# Designing a minibinder against a DUF4276 protein from Hymenobacter

A tyrosine stood out on the target surface, its large ring set among alanines, leucines and polar side chains. It belonged to a DUF4276 family protein from Hymenobacter, possibly represented here by a single domain, and the partner was a 74-residue minibinder. All structures and outcomes below were computed rather than measured, so real binding may differ.

Target sequence: MRVEFLLEEESAEAALKILVPKLLPPHYVARFRVFEGCTDLLHQLTDLLKGYRRRISQPGQQDLRIVVLLDADGIAARRLAQMEASAATAGLLSYAQASAGQVFYVLNALAVQELEAWFLGDRQAIQAAYARVHAHHFSGLPADPDTIPDAWETLLRVLQKADARAKKGKVRWAESIAPHLDIPANKSPSFQDFCQGLALL

Starting binder sequence: SDADEAAQELLRMLFALAQGRFPPGISARRFKRRYRRLLARSEGSRFENYLRRYGRLLAAYALEKIEEYERRRR

Predicted starting complex, target first:
């Protein structure tokens, strides 16, 4: 089985290169394509999915699945509708359209409101990656990190409470925190939805 | 299961409306009634967490599309 991950930024690639081997069976082969942001990916998505549909129609090529991951950025419904429209136009059944037990070819997923919410969903993983971070540095933050509107800024503030020299580094954060994530315990609902969709590919 | 079928029907409706595909006789009132019925029947489905996360947002977006459609027809 081949899985093509279509990603809007490098930090998502960095996180998924670590997480996907933990979430997919060993015989699945993941490939990652990084775009120049959400607008770039969405403008190309329908044509990309049409190309994958043509590959899947060829003998011996049916073992291909596509995963699209975007940040919600406060417009989750619009972004889901756009991704689902692209899958429908391309003639590929999506996870959200599939009946129980039906084979689907596209998982359209969101990180809510952005990828760093997934890291804030596992405070112990952040502490494992950043030894100066302790429980009190998360004080005042909601338990559900998907309710945080500015997740990367929030993560930076947590790190700066522990070390005033901490700087923005989304790729470095993904590489440092993702190895420590306790997947079943993660408090991000969008992360759990993503993992559930991957488990059914 | 009956819950999975209700969830599937609900998601098909929500995405169709969000994309501007309106069945004959659609109205905001008919949509709200259908949404509530299907959501209740979808409890325990494989989409339970998905609908908990996105259901209200998709419904609000679909309703905006229906209301815009109704205004253009007046």
């Amino acid at each position: 089985m081949r899985v093509e991950f279509l990603l809007e930024e490098e930090s998502a690639e960095a996180a998924l290169k670590i997480l996907v081997p933990k979430l997919l069976p060993p015989h699945y082969v993941a490939r990652f394509r990084v775009f120049e942001g959400c607008t770039d990916l969405l403008h190309q998505l329908t044509d990309l999915l049409k190309g994958y549909r043509r590959r899947i129609s060829q003998p011996g090529q049916q073992d291909l699945r596509i995963v699209v991951l975007l940040d919600a950025d406060g417009i989750a419904a619009r972004r889901l509708a756009q991704m689902e429209a692209s899958a429908a136009t391309a003639g590929l059944l999506s996870y959200a359209q599939a009946s129980a037990g039906q084979v689907f070819y596209v998982l359209n997923a969101l990180a809510v409101q952005e990828l760093e919410a997934w890291f804030l969903g596992d405070r112990q993983a952040i502490q494992a990656a950043y030894a100066r971070v302790h429980a009190h540095h998360f004080s005042g933050l909601p338990a559900d990190p998907d309710t945080i509107p500015d997740a990367w800024e929030t993560l930076l503030r947590v790190l700066q409470k522990a070390d005033a020299r901490a700087k923005k580094g989304k790729v470095r954060w993904a590489e440092s925190i993702a190895p420590h994530l306790d997947i079943p315990a993660n408090k991000s609902p969008s992360f759990q939805d993503f993992c559930q969709g991957l488990a059914l590919l | 299961s009956d819950a999975d079928e209700a969830a599937q029907e609900l998601l098909r409706m929500l995405f169709a409306l969000a994309q501007g595909r309106f069945p004959p006789g659609i109205s905001a009132r008919r949509f709200k009634r259908r949404y509530r019925r299907l959501l209740a029947r979808s409890e325990g489905s494989r989409f339970e967490n998905y609908l908990r996360r996105y259901g209200r947002l998709l419904a609000a977006y679909a309703l905006e599309k229906i209301e815009e459609y109704e205004r253009r027809r007046r």

That tyrosine, target Y95, lay in a short helix with A96 and Q97, just before the A98–A100 loop. Another target helix presented A76 through A85. The binder met this surface mainly with its first and third helices. Each step altered the template, meaning the best design so far, and was judged against it.

## Step 1: F15W/L58F

With F15W/L58F, predicted binding was greatly diminished. In the template, binder F15 on helix 1 lay against target L80, A81 and E84, while L58 on helix 3 touched target A77. The variant could not be placed reliably on the target. Both changes added bulk opposite alanines, where the target backbone is close, so crowding was plausible, although neither could be blamed individually.

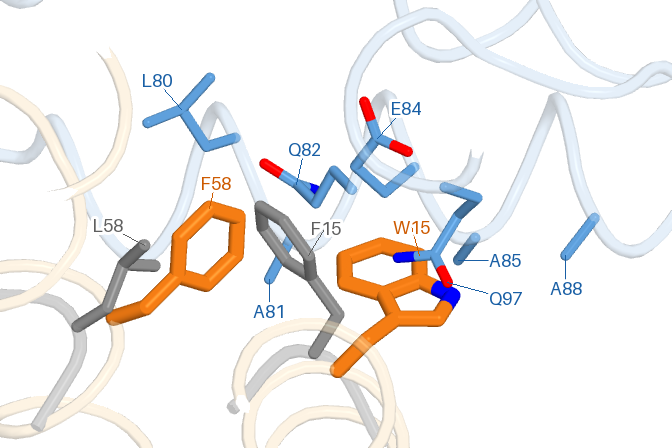
F15W/L58F near target L80, A81, E84 and A85, with old side chains gray, new ones orange and target residues blue. Each close-up shows one of several predicted models, with close polar atoms joined by dashes; the text follows the consensus of the predictions, so the two can differ.

## Step 2: Q8H/Y54E/L58H

The Q8H/Y54E/L58H variant's engagement with the target likely faded sharply. Binder Q8, on helix 1, had hydrogen-bonded to the backbone of target Q97. Binder Y54, on helix 3, had covered a nonpolar patch of target A76, L80, L110 and V112. No dependable complex emerged. Burying glutamate there would be costly, but the histidines at 8 and 58 may also have contributed.

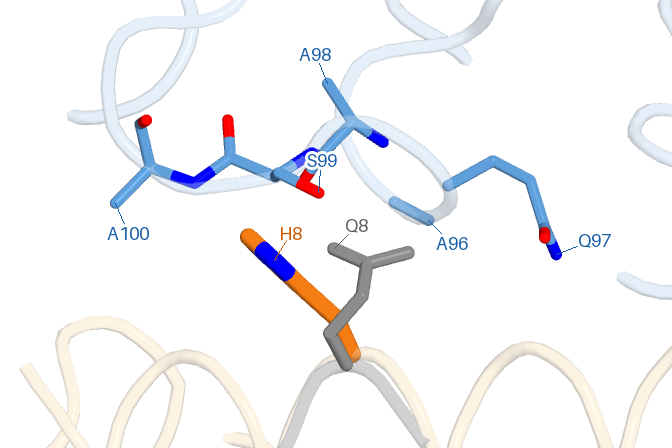
Q8H beside target A96, Q97, A98, S99 and A100.

## Step 3: Q8M/L11Y/Y54F

As a result of Q8M/L11Y/Y54F, predicted affinity decreased steeply, and the binder's position became uncertain. Methionine lacked the amide with which binder Q8 had bonded to target Q97. Tyrosine enlarged binder L11, a helix 1 residue that had only grazed target A96 and Q97. Y54F kept the ring but removed its hydroxyl, and the accompanying changes obscured whether that mattered.

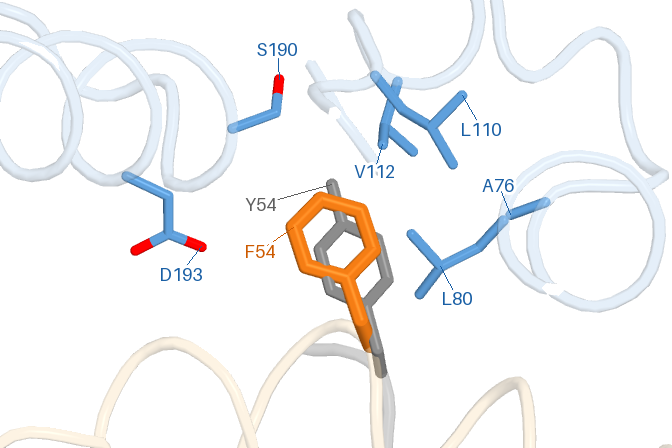
Y54F among target A76, L80, L110 and V112.

## Step 4: F15L

For the F15L variant, binding probably deteriorated severely. Binder L15 still reached target E84 but no longer touched L80 or A81. Binder Y50 gained contact with L80, evidently without compensating. Because leucine is also hydrophobic, this single change suggested that the site needed the reach and flat face of phenylalanine.

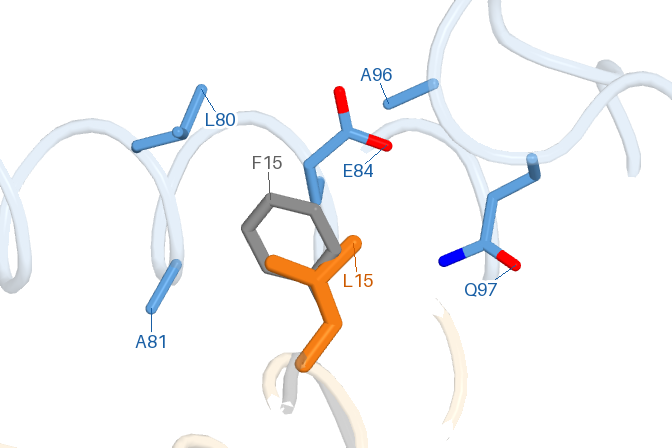
F15L opposite target L80, A81 and E84.

## Step 5: F15H/Y54L

Predicted binding was strongly diminished by F15H/Y54L, with no trustworthy arrangement of the two chains. Histidine put a smaller, polar ring where binder F15 had met target L80 and A81. Leucine shortened the side chain at binder 54 that had spanned the patch around target L110 and V112. Either could have weakened the nonpolar packing.

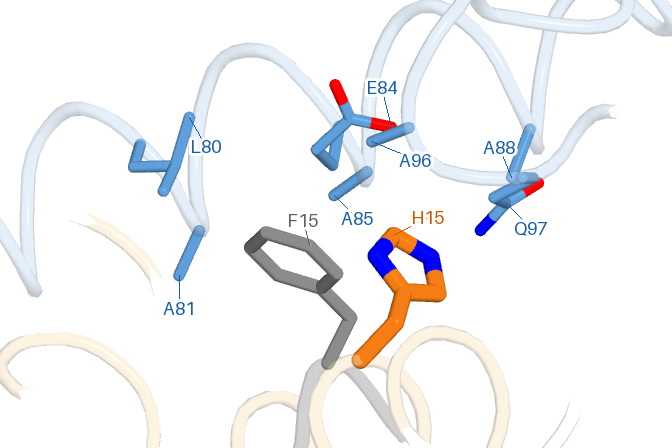
F15H near target L80, A81, E84 and A85.

## Step 6: D4S/R46I

The D4S/R46I variant's engagement likely fell a long way. Binder R46, in a loop, had hydrogen-bonded to the backbone of target A98 and S99 and rested on A100. I46 lost these contacts and bonded through its own backbone to target Q196. On helix 1, S4 only brushed target A100, as D4 had.

Elsewhere, binder Q8 switched its backbone partner from target Q97 to A98, binder R12 bonded to target S99, and binder Y54 lost target L110. Isoleucine's inability to form side-chain hydrogen bonds may have unsettled the interface, though D4S was not separately excluded.

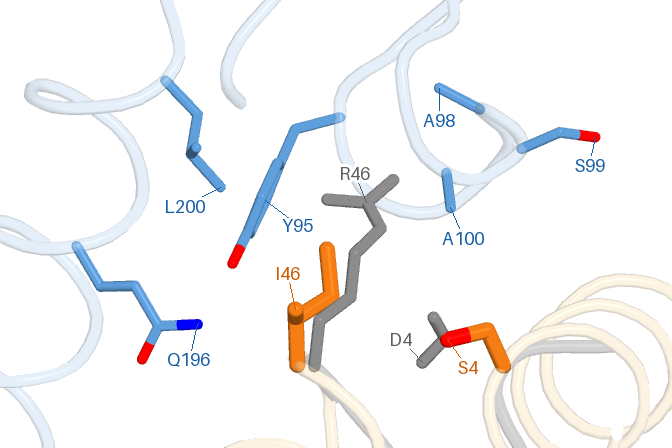
D4S/R46I around target A98, S99, A100 and Q196.

## Step 7: F15I/L57V

Following F15I/L57V, expected affinity dropped markedly, and no convincing complex formed. Binder L57, on helix 3, had made only marginal contact with target A76 and A77. Removing the F15 ring from target L80 and A81 seemed the likelier cause, given F15L, although both new residues were also β-branched and less favorable in helices.

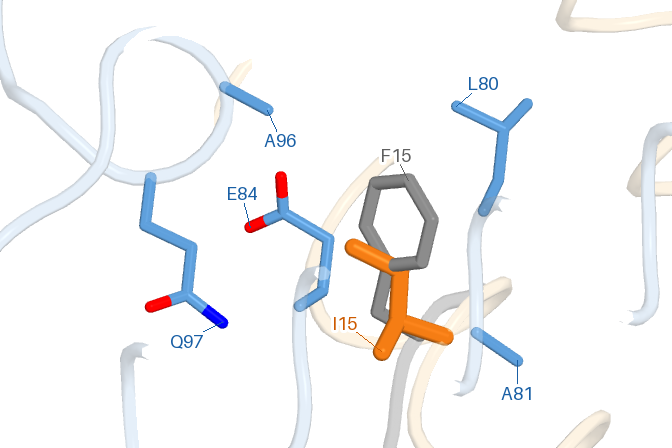
F15I facing target L80, A81 and E84.

## Step 8: Q8L/F15M/F47V

For Q8L/F15M/F47V, binding probably worsened greatly, and the binder found no well-defined position. Leucine could not reproduce the bond from binder Q8 to target Q97, and methionine replaced the rigid F15 ring with a flexible chain. Valine removed another ring, binder F47 on helix 3, which had lain against target Y95 and A96. Their separate costs remained unknown.

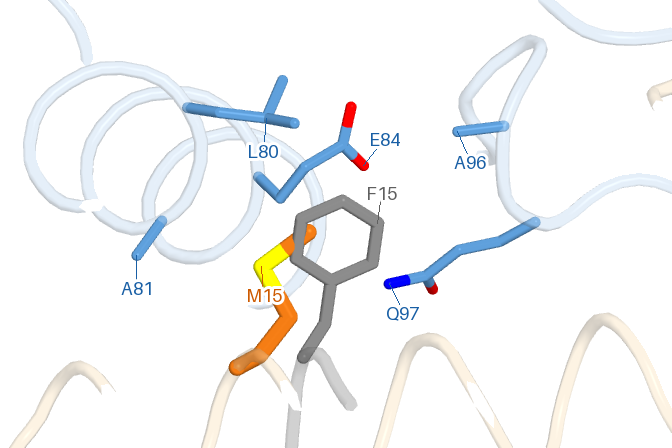
F15M beside target L80, A81 and E84.

## Step 9: F15H

Examined alone, F15H greatly diminished predicted binding. The packing of binder F15 on target L80, A81 and E84 gave way to an uncertain placement. This change was therefore sufficient for a loss like that in step 5, even with Y54 intact. Aromatic character alone apparently did not suffice; the ring's size and hydrophobicity probably mattered too.

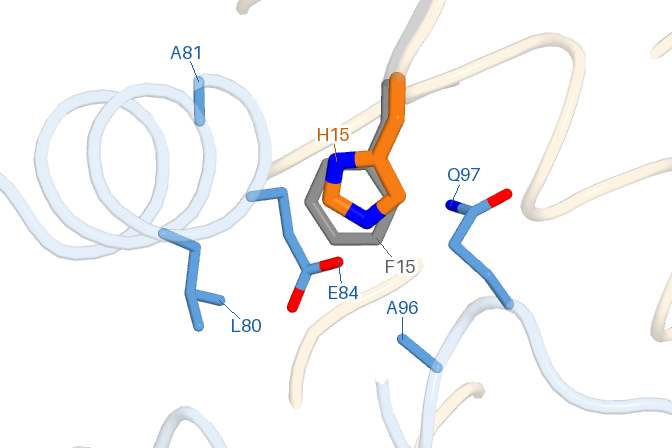
F15H opposite target L80, A81 and E84.

## Step 10: Q8N

The Q8N variant's engagement with the target likely intensified. Binder Q8 had packed against target Q97 and bonded to its backbone, whereas N8 bonded to the backbone of A98. Asparagine retained the amide on a shorter side chain, which may have suited the distance to the target loop with less flexibility to surrender. Q8N entered the template.

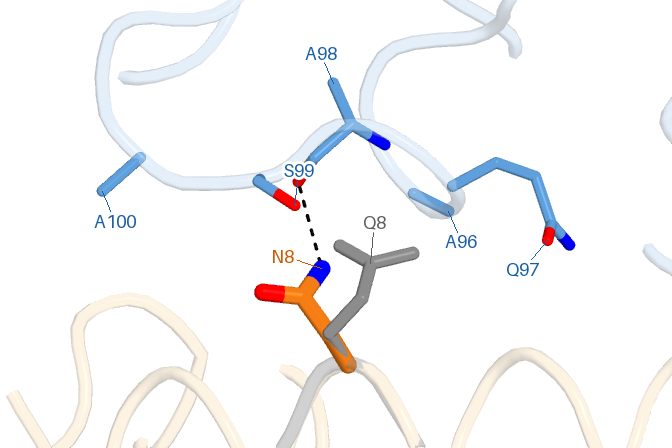
Q8N alongside target Q97, A98 and S99.

## Step 11: E5A

After E5A, predicted affinity held about level. Neither glutamate nor alanine at this helix 1 position of the binder made lasting contact with the target, consistent with the neutral result. The template kept E5.

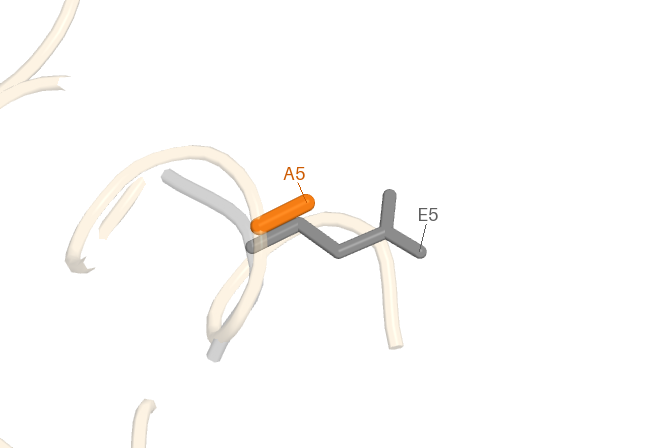
E5A, with no target residue close enough to be drawn.

## Step 12: Q19N/F47H/N49F

For the Q19N/F47H/N49F variant, binding probably improved. On helix 1, binder Q19 had touched target A85; N19 instead packed against A81 and hydrogen-bonded to its backbone. Binder H47 preserved the contacts of F47 with target Y95 and A96 while adding a bond to the Y95 backbone. On helix 3, F49 only skimmed target D193, like N49 before it.

Binder D4 also settled against target A100, and Y50 against A96, while the bonds from binder N8 to target A98 and from the R46 backbone to target Q196 disappeared. Adding hydrogen bonds while retaining packing offered a plausible explanation, but no change was isolated. All three were carried forward.

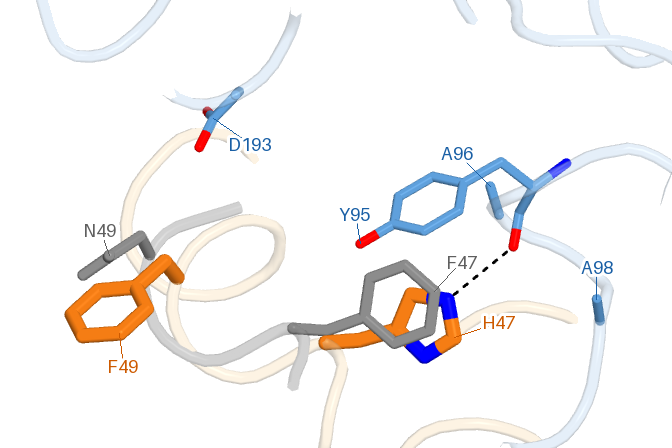
F47H and N49F near target Y95, A96 and D193.

## Step 13: D4E/R46Q

Predicted binding was essentially unaffected by D4E/R46Q. Binder E4 touched target A100, as D4 had. Binder R46 had packed on target Y95 and A100 and bonded to the S99 backbone; Q46 kept the A100 contact and bonded through its own backbone to Y95.

Binder N8 traded a bond to the target Q97 backbone for bonding and packing with S99, and binder R53 lost a salt bridge to target D193. Gains and losses may have balanced, and a positive charge at 46 appeared dispensable in this setting. Neither change was retained.

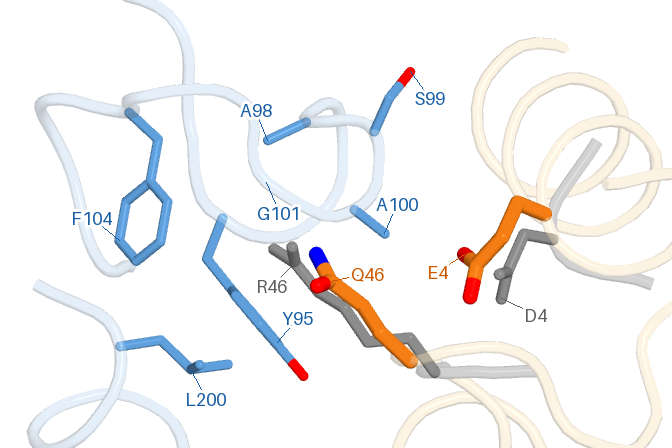
D4E/R46Q around target Y95, A98, S99 and A100.

## Step 14: L11R/L57F/Y61F

The L11R/L57F/Y61F variant's engagement likely weakened drastically, leaving no credible complex. Binder L11 had lain at the edge of target A96 and Q97, and L57 at the edge of A76 and A77. Introducing charge at one and bulk at the other might have disturbed the interface or the binder's fold. Binder Y61, on helix 3 against target A77 and R78, simultaneously lost its hydroxyl, so the cause stayed unresolved.

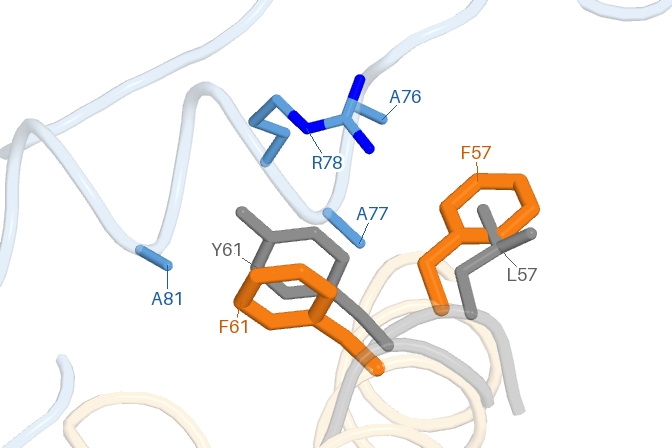
L57F and Y61F opposite target A76, A77, R78 and A81.

## Step 15: D4E/R53V

As a result of D4E/R53V, predicted affinity increased. Binder R53, on helix 3, had formed salt bridges with target D146 and D193 and touched P189. V53 kept only the P189 contact, while binder E4 maintained the packing on target A100.

Binder F49 gained contact with target Q192, and the R46 backbone bonded to target Y95. Binder N8 packed on target S99 and lost its bond to the Q97 backbone. Exposed salt bridges often contribute little, and compact valine may have allowed a closer fit. D4E had brought no net gain alongside R46Q, which pointed toward R53V without proving it. Both changes were kept.

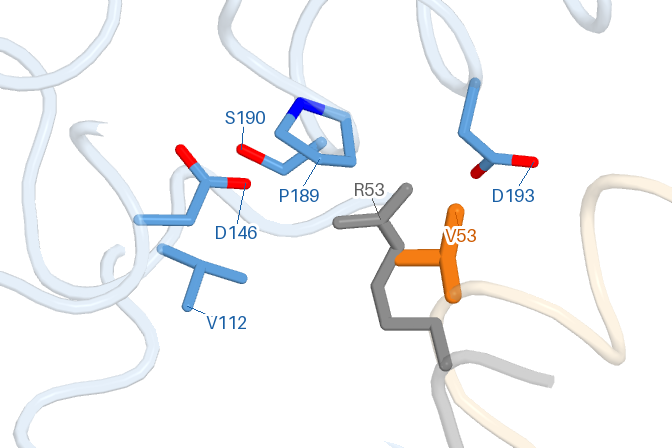
R53V near target D146, P189 and D193.

## The resulting design

The best design was D4E/Q8N/Q19N/F47H/N49F/R53V. It was predicted to bind far better than the starting binder, with a confidently modelled interface.

Final binder sequence: SDAEEAANELLRMLFALANGRFPPGISARRFKRRYRRLLARSEGSRHEFYLRVYGRLLAAYALEKIEEYERRRR

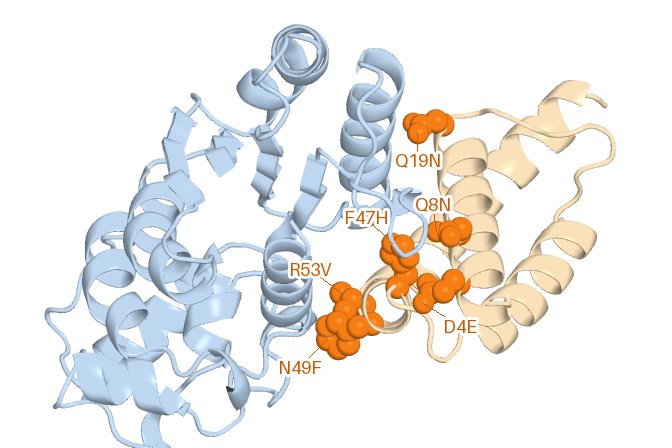
The whole final complex, with the target pale blue, the binder pale orange and side chains that differ from the start shown as orange spheres.

## What the target wanted from a binder

The predictions favored a nonpolar center, most clearly phenylalanine at binder 15 against target L80, A81 and E84. Leucine and histidine each fared far worse there, as did combinations containing tryptophan, isoleucine or methionine. Binder Y54 covered target L80, L110 and V112, while L58 and Y61 lay around target A77. These three were best retained, although their replacements were tested only in combination.

Around that center, the predictions favored compact hydrogen-bonding side chains: asparagine at binder 8 near target S99, asparagine at 19 against the A81 backbone, and histidine at 47 against Y95, which binder Y50 also touched. Binder V53 and F49 supplied packing around target P189, without need for the former salt bridges from position 53. Of these changes, only Q8N was shown to help alone.

Beside target A100, the predictions accommodated an acidic residue at binder 4 and a long polar one, arginine or glutamine, at 46. They disfavored combinations that put isoleucine at 46, hydrophobic residues at 8, charge at 54, or extra bulk at 11, 57 or 58.